The binder covers a helical surface of PTS lactose/cellobiose transporter subunit IIA from Coriobacteriales. The site runs along the target's first helix, from an acidic N-terminal patch through a largely nonpolar middle to a polar far end, and includes the edge of another helix.

Target sequence: MDEDEISAVAMKVILNAGDARNCLDEATAKLEAFDFDGVEKALEEADQKILLAHNAQTGMIQRQAAGEKFEYSLLLVHAQDTLMTIDAELHLFKRLVPVFKALKAQN

Starting sequence of the 92-residue minibinder: GKSLLELADELIEARRKRAEVDPESADQLEDAQFARAVLERHPNSPKVREAVAELLESMLRTSRRKLARNPNDEYAREDIRNLEELLRAIRQ

Predicted structure:
């Protein structure tokens, strides 16, 4: 895989991770208004962006596994770290939603 | 006019000033620095230019959301101006 192709993949991963972060910001705003349907929709959109980010690098991973040689890229490592951080935030947010629903139901 | 790299440097400088007062924005500075580095290394690659343009559009959506939530966010307003100018240049 050419270096410019690897860099373009890294940029697409960063792009989709950033879009997922925007979806999480939207989910936060919906939660502040106790709009739990809006929270679920925003979290679903975040899931879709995370999937797009993973898909952007899947073809590259498959080519490497098939034996194609790739140059090491710190940019790609950064992109993957960013994606995993956002993915972890999404999973935590999903686990907290039922807690906020229960708290709201008490008040 | 200004070159792609000069426009990218203006975006980076504005984001650097934001990161000095808001450390949580440091990842947004890093994304701009990587976009600039990739453009410098592959200035004529259609793949790179397209991927960077798409990233800049995502950054623009982020900054527009920030400005909508706080109309007095001068950093977001400057960021939008820089992003629009860079996007215009990269798409010529």
């Amino acid at each position: 895989m050419d270096e410019d192709e690897i860099s373009a993949v890294a940029m697409k991963v960063i792009l989709n991770a950033g879009d997922a972060r925007n979806c999480l910001d939207e989910a936060t705003a919906k939660l502040e208004a106790f709009d739990f349907d809006g929270v679920e929709k925003a979290l679903e959109e975040a899931d879709q962006k995370i999937l797009l980010a993973h898909n952007a690098q899947t073809g590259m991973i498959q080519r490497q596994a098939a034996g194609e040689k790739f140059e090491y890229s710190l940019l790609l490592v950064h992109a993957q770290d960013t994606l995993m951080t956002i993915d972890a935030e999404l999973h935590l947010f999903k686990r907290l939603v039922p807690v906020f629903k229960a708290l709201k139901a008490q008040n | 006019g200004k070159s792609l790299l000069e426009l990218a440097d203006e975006l980076i400088e504005a984001r650097r000033k934001r990161a000095e007062v808001d450390p949580e924005s440091a990842d947004q500075l890093e994304d701009a620095q990587f976009a600039r580095a990739v453009l410098e290394r592959h200035p004529n690659s259609p793949k790179v230019r397209e991927a960077v343009a798409e990233l800049l559009e995502s950054m623009l959506r982020t900054s527009r959301r920030k400005l909508a939530r706080n109309p007095n966010d001068e950093y977001a307003r400057e960021d939008i101006r820089n992003l629009e100018e860079l996007l215009r240049a990269i798409r010529q």

All structures and binding effects described here are computed by a predictive model, not measured in a laboratory. The binder meets the target with its second and third helices and the loop between them. Each trial makes a replacement in the parent, the best design up to that point.

Trial 1, K47I in binder helix 3, is predicted to strengthen binding. The lysine lies against target E5 and forms a salt bridge with it, whereas isoleucine rests on target D4, E5 and A8. Broader packing appears to outweigh the lost charge pair, and K47I is carried forward.

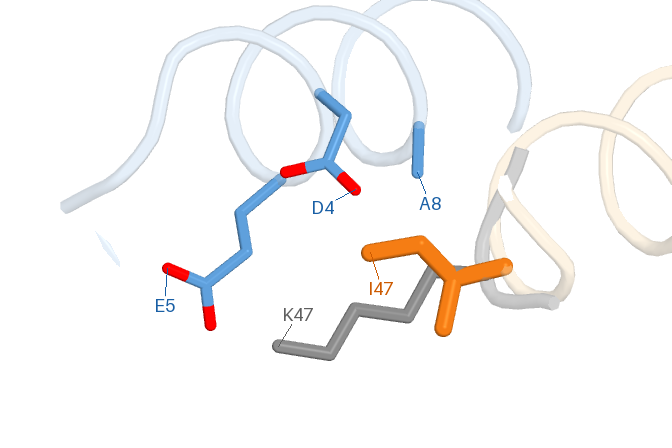
K47I beside target D4, E5 and A8, with the old side chain gray, the new one orange and target residues blue. Throughout, dashed lines are the polar contacts of just the one model drawn; the discussion ignores those that don't recur across predictions.

In trial 2, A51S leaves predicted affinity about the same. This helix 3 alanine sits against target A8, and serine also reaches target M11, while contacts with target S7, I14 and D19 disappear elsewhere. Serine seems small enough to fit but brings no net benefit, so the parent keeps alanine.

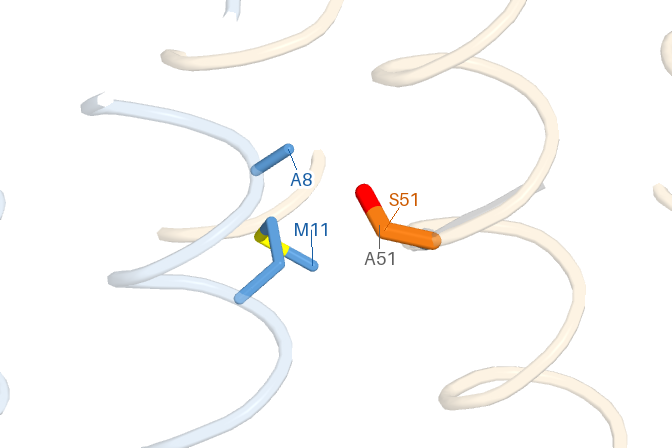
A51S with target A8 and M11.

Predicted affinity rises with D27W in trial 3. The helix 2 aspartate forms a salt bridge with target R21, and tryptophan instead lies over target G18 and R21. Glycine leaves room on a helix surface, which a broad ring plausibly fills while leaning on the arginine. Although binder R61 and T62 lose contacts with target D19 and N22, respectively, the parent becomes K47I/D27W.

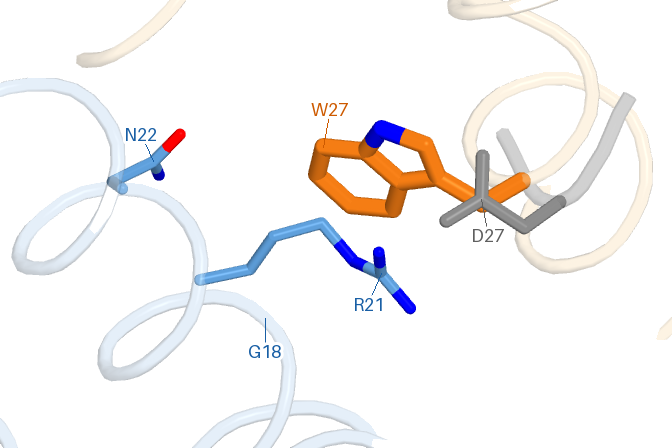
D27W with target G18, R21 and N22.

Trial 4, E54R in helix 3, is predicted to weaken binding greatly. The glutamate only grazes target L15, yet the arginine variant cannot be placed reliably on the target. Repulsion from target K12, which pairs with binder E54 in the starting design, is possible, but the parent's contacts do not explain the loss.

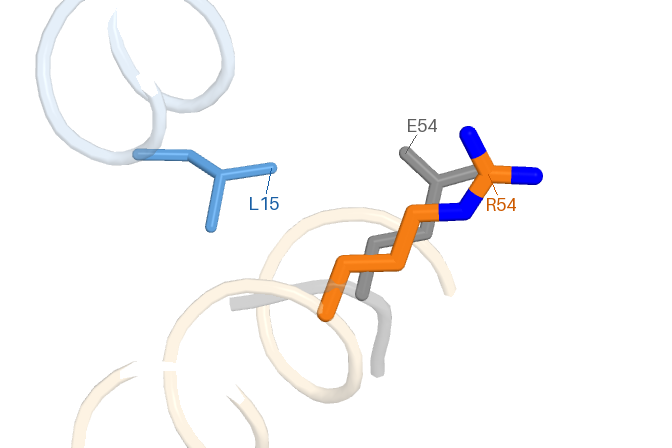
E54R with target L15.

With A51M in trial 5, predicted affinity falls sharply. The parent's alanine nestles against target A8 and M11, and with methionine no dependable binding arrangement emerges. The longer side chain probably lacks room between the helices.

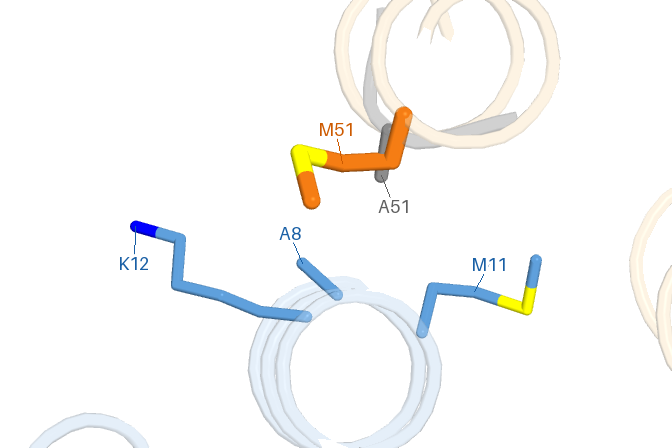
A51M with target A8, M11 and K12.

S45H, in trial 6, is predicted to be severely damaging. This loop serine lies against target D4 and hydrogen bonds to it, while the histidine variant's placement is uncertain. A bulky ring probably cannot reproduce the close approach of a small hydroxyl group to the aspartate.

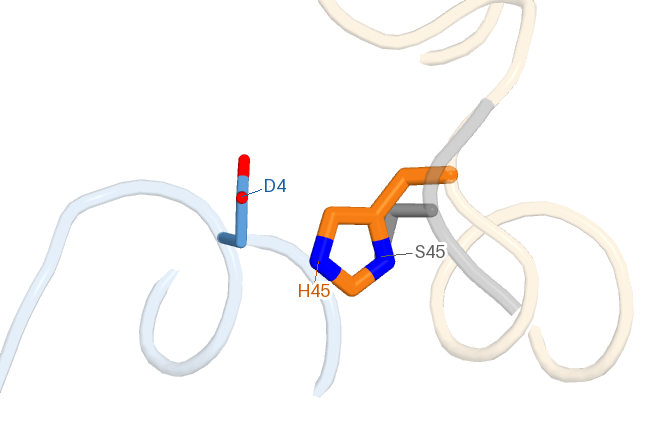
S45H with target D4.

Trial 7, R69T in helix 3, is predicted to be tolerated, without a gain. Arginine forms a salt bridge with target E26, whereas threonine makes no lasting contact. This pairing at the edge of the site seems to contribute little, and the parent stands.

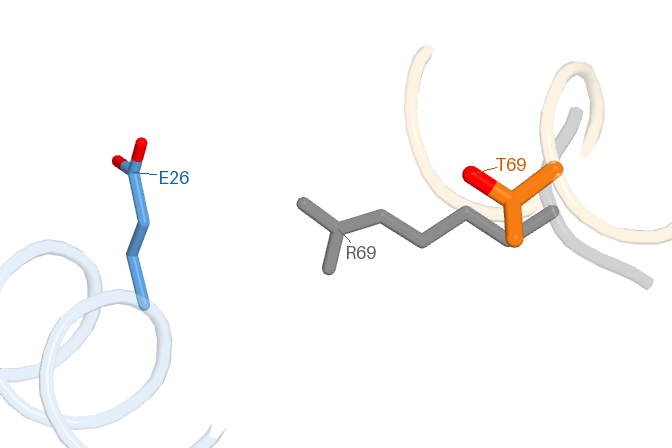
R69T with target E26.

Predicted affinity is far lower with A51I in trial 8. Alanine's fit against target A8 and M11 gives way to a complex that cannot be modelled with confidence. Taken with the serine and methionine results, this suggests that size matters more than hydrophobicity at binder position 51.

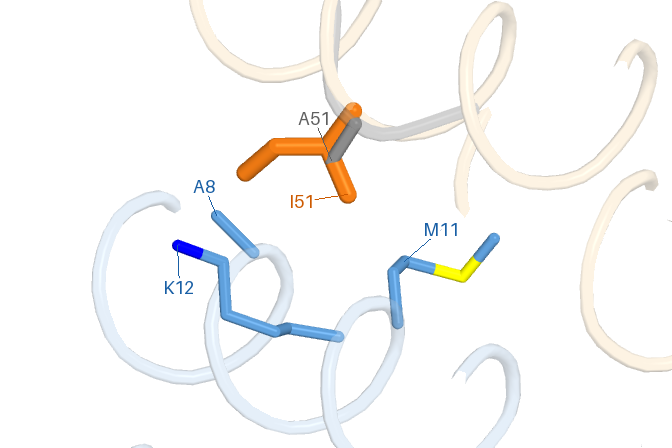
A51I laid onto the parent's pose, with target A8, M11 and K12.

In trial 9, E30V in helix 2 is predicted to weaken binding markedly. The glutamate has no persistent target contact, and valine only brushes target H78. Elsewhere, polar contacts form with target D19 and the L15 backbone, while others with target S7, M11 and E26 are lost, including the hydrogen bond from binder H42 to target S7. The effect may therefore be indirect.

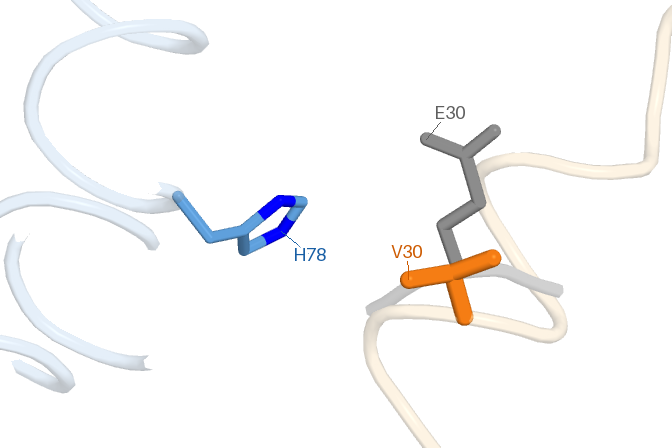
E30V with target H78.

Trial 10 introduces V48Y, and predicted affinity falls steeply. The helix 3 valine is seated against target D4, whereas the tyrosine variant has no well-defined position on the target. The large ring probably crowds a place where the two chains run close together.

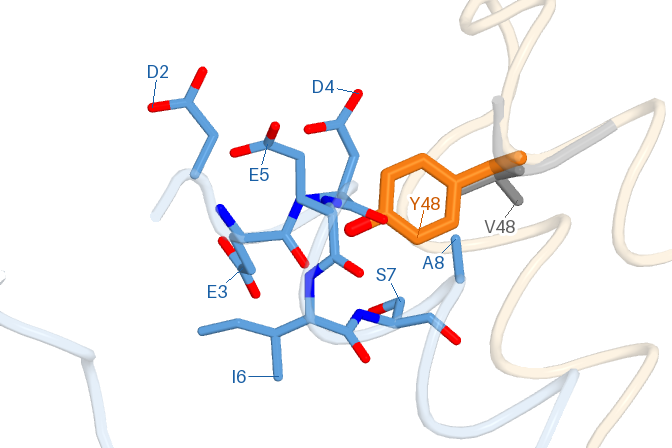
V48Y laid onto the parent's pose, with target residues D2 through A8.

H42N in trial 11 is predicted to be highly damaging. The loop histidine rests on target E3 and D4 and hydrogen bonds to target S7. Asparagine hardly reaches these residues, and binder S45 also loses its packing against target D4. Polarity alone seems insufficient without the ring's reach and shape.

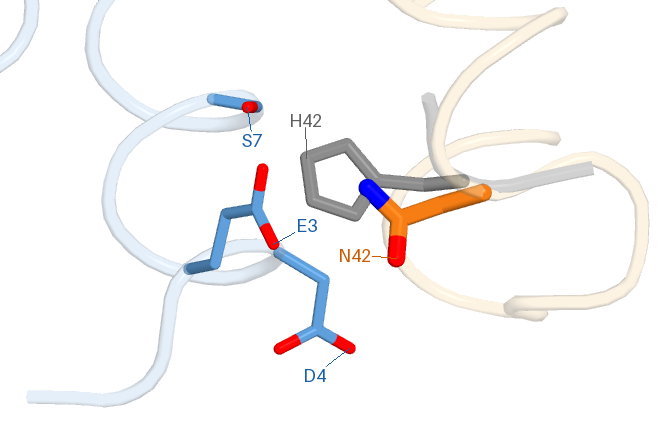
H42N with target E3, D4 and S7.

For E54K, in trial 12, predicted affinity is much lower. Glutamate's marginal contact with target L15 again offers little explanation, and the lysine variant finds no reliable docking position. Since arginine behaves alike, positive charge appears unwelcome here, though losing the glutamate could itself be the cause.

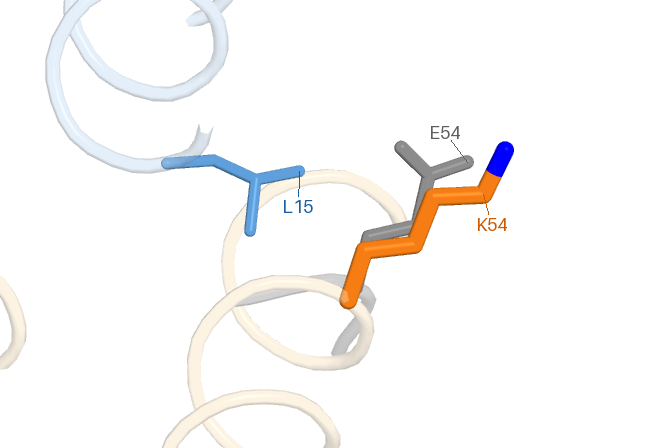
E54K with target L15.

Trial 13, E30Y, is predicted to weaken binding, though less than E30V. Neither glutamate nor tyrosine holds a steady contact with the target. Binder T62 gains packing against target N22, but binder H42 loses its hydrogen bond to target S7. Both replacements at position 30 share that loss, which suggests an indirect cause without establishing one.

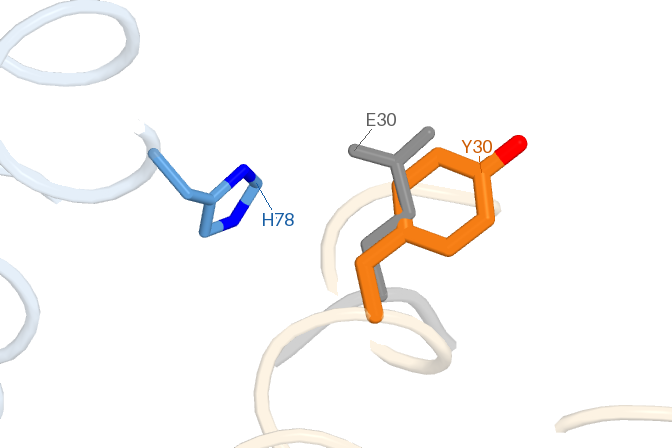
E30Y with target H78.

Predicted affinity falls a long way with V48N in trial 14. Where valine simply leans on target D4, asparagine hydrogen bonds to target D4 and S7 and to the backbone of D4 and A8, and also lies against A8. Binder S45 meanwhile loses its packing on target D4. The new bonds may not repay the cost of stripping water from an amide and disturbing the loop.

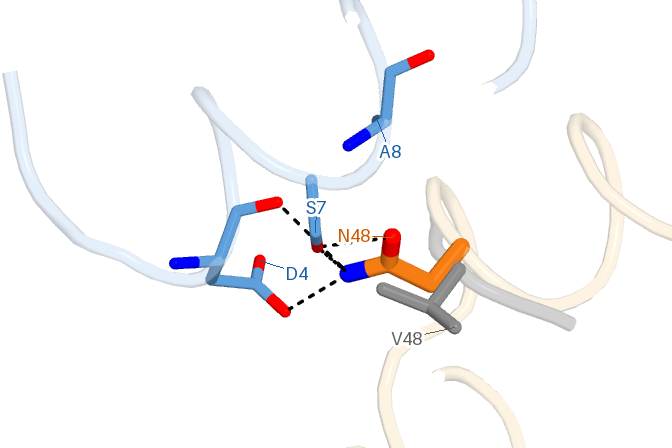
V48N with target D4, S7 and A8.

Trial 15, F34A in helix 2, is predicted to be advantageous. Phenylalanine contacts target A10, M11, I14, L75 and H78, while alanine only skims M11, I14 and L75, and binder L55 loses its packing on target M11. These contacts do not explain the gain, although removing the ring might relieve crowding. The parent becomes K47I/D27W/F34A.

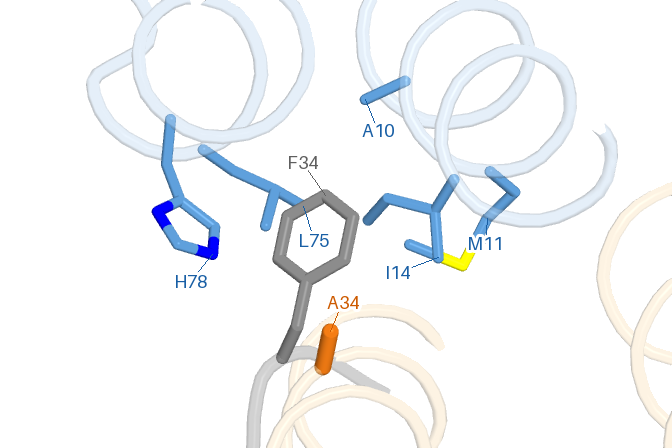
F34A with target A10, M11, I14, L75 and H78.

R41N in trial 16 leaves predicted affinity essentially level. The helix 2 arginine pairs with target E3, whereas asparagine has no stable partner, and binder H42 gains packing against target S7. The salt bridge seems either dispensable or offset by that gain, and the replacement is not kept.

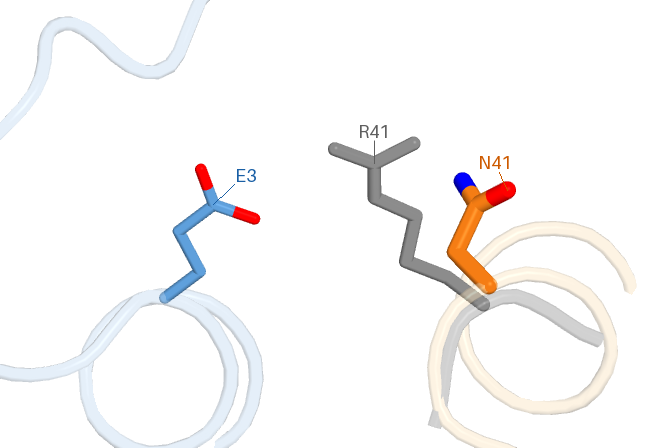
R41N with target E3.

In trial 17, R65Q in helix 3 is predicted to be neutral. Arginine makes only glancing contact with target N22, and glutamine makes none that persists. The position probably lies outside the working interface, and the parent is unchanged.

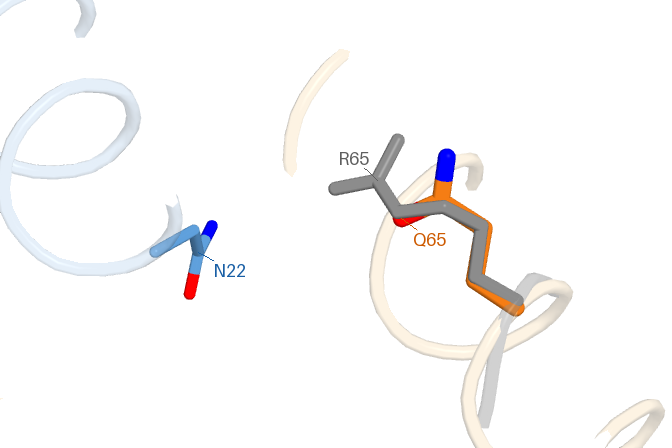
R65Q with target N22.

Trial 18, W27Q, is predicted to weaken binding substantially. Tryptophan's cover over target G18 and R21 is exchanged for faint contacts with target R21, H78 and T82. Glutamine offers neither a broad ring nor the original aspartate's charge, which supports the inference that tryptophan helps through its own packing.

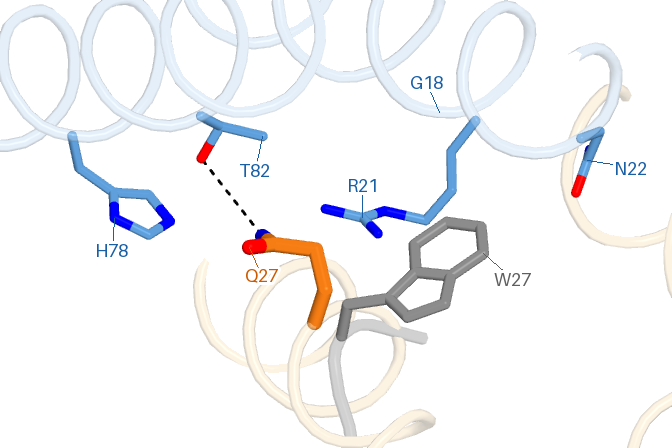
W27Q with target G18, R21, N22, H78 and T82.

The best design overall is D27W/F34A/K47I. Its predicted affinity is far higher than that of the starting design, and its interface is modelled with confidence.

Final sequence: GKSLLELADELIEARRKRAEVDPESAWQLEDAQAARAVLERHPNSPIVREAVAELLESMLRTSRRKLARNPNDEYAREDIRNLEELLRAIRQ

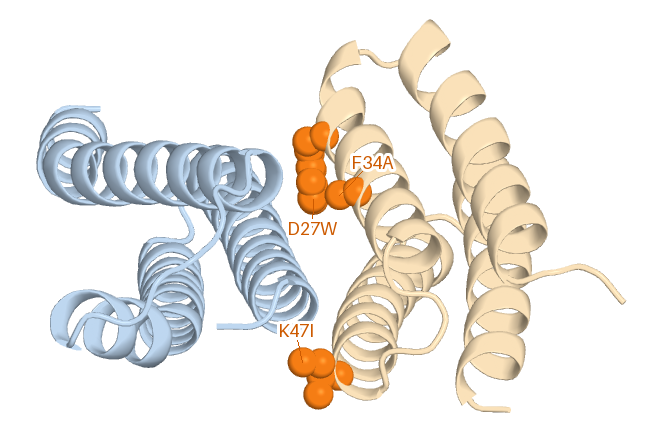
The whole final complex, with the target pale blue, the binder pale orange and the D27W/F34A/K47I side chains as orange spheres.

Against this target, the predictions favor a close fit along the first helix. At the acidic end, they favor histidine at binder position 42 and serine at 45, hydrogen bonding to target S7 and D4, with branched nonpolar side chains at 47 and 48. In the middle, they favor small residues at binder positions 34 and 51, while binder V38, V52 and L55 cover target M11, I14 and L15 in the model but remain untested. Farther along, tryptophan at binder position 27 is preferred over target G18 and R21.

The outlying salt bridges from binder R41 and R69 each appear optional. The predictions disfavor bulk at binder positions 45, 48 and 51, an amide at 27, 42 or 48, a positive charge at 54, and valine or tyrosine in place of the glutamate at 30.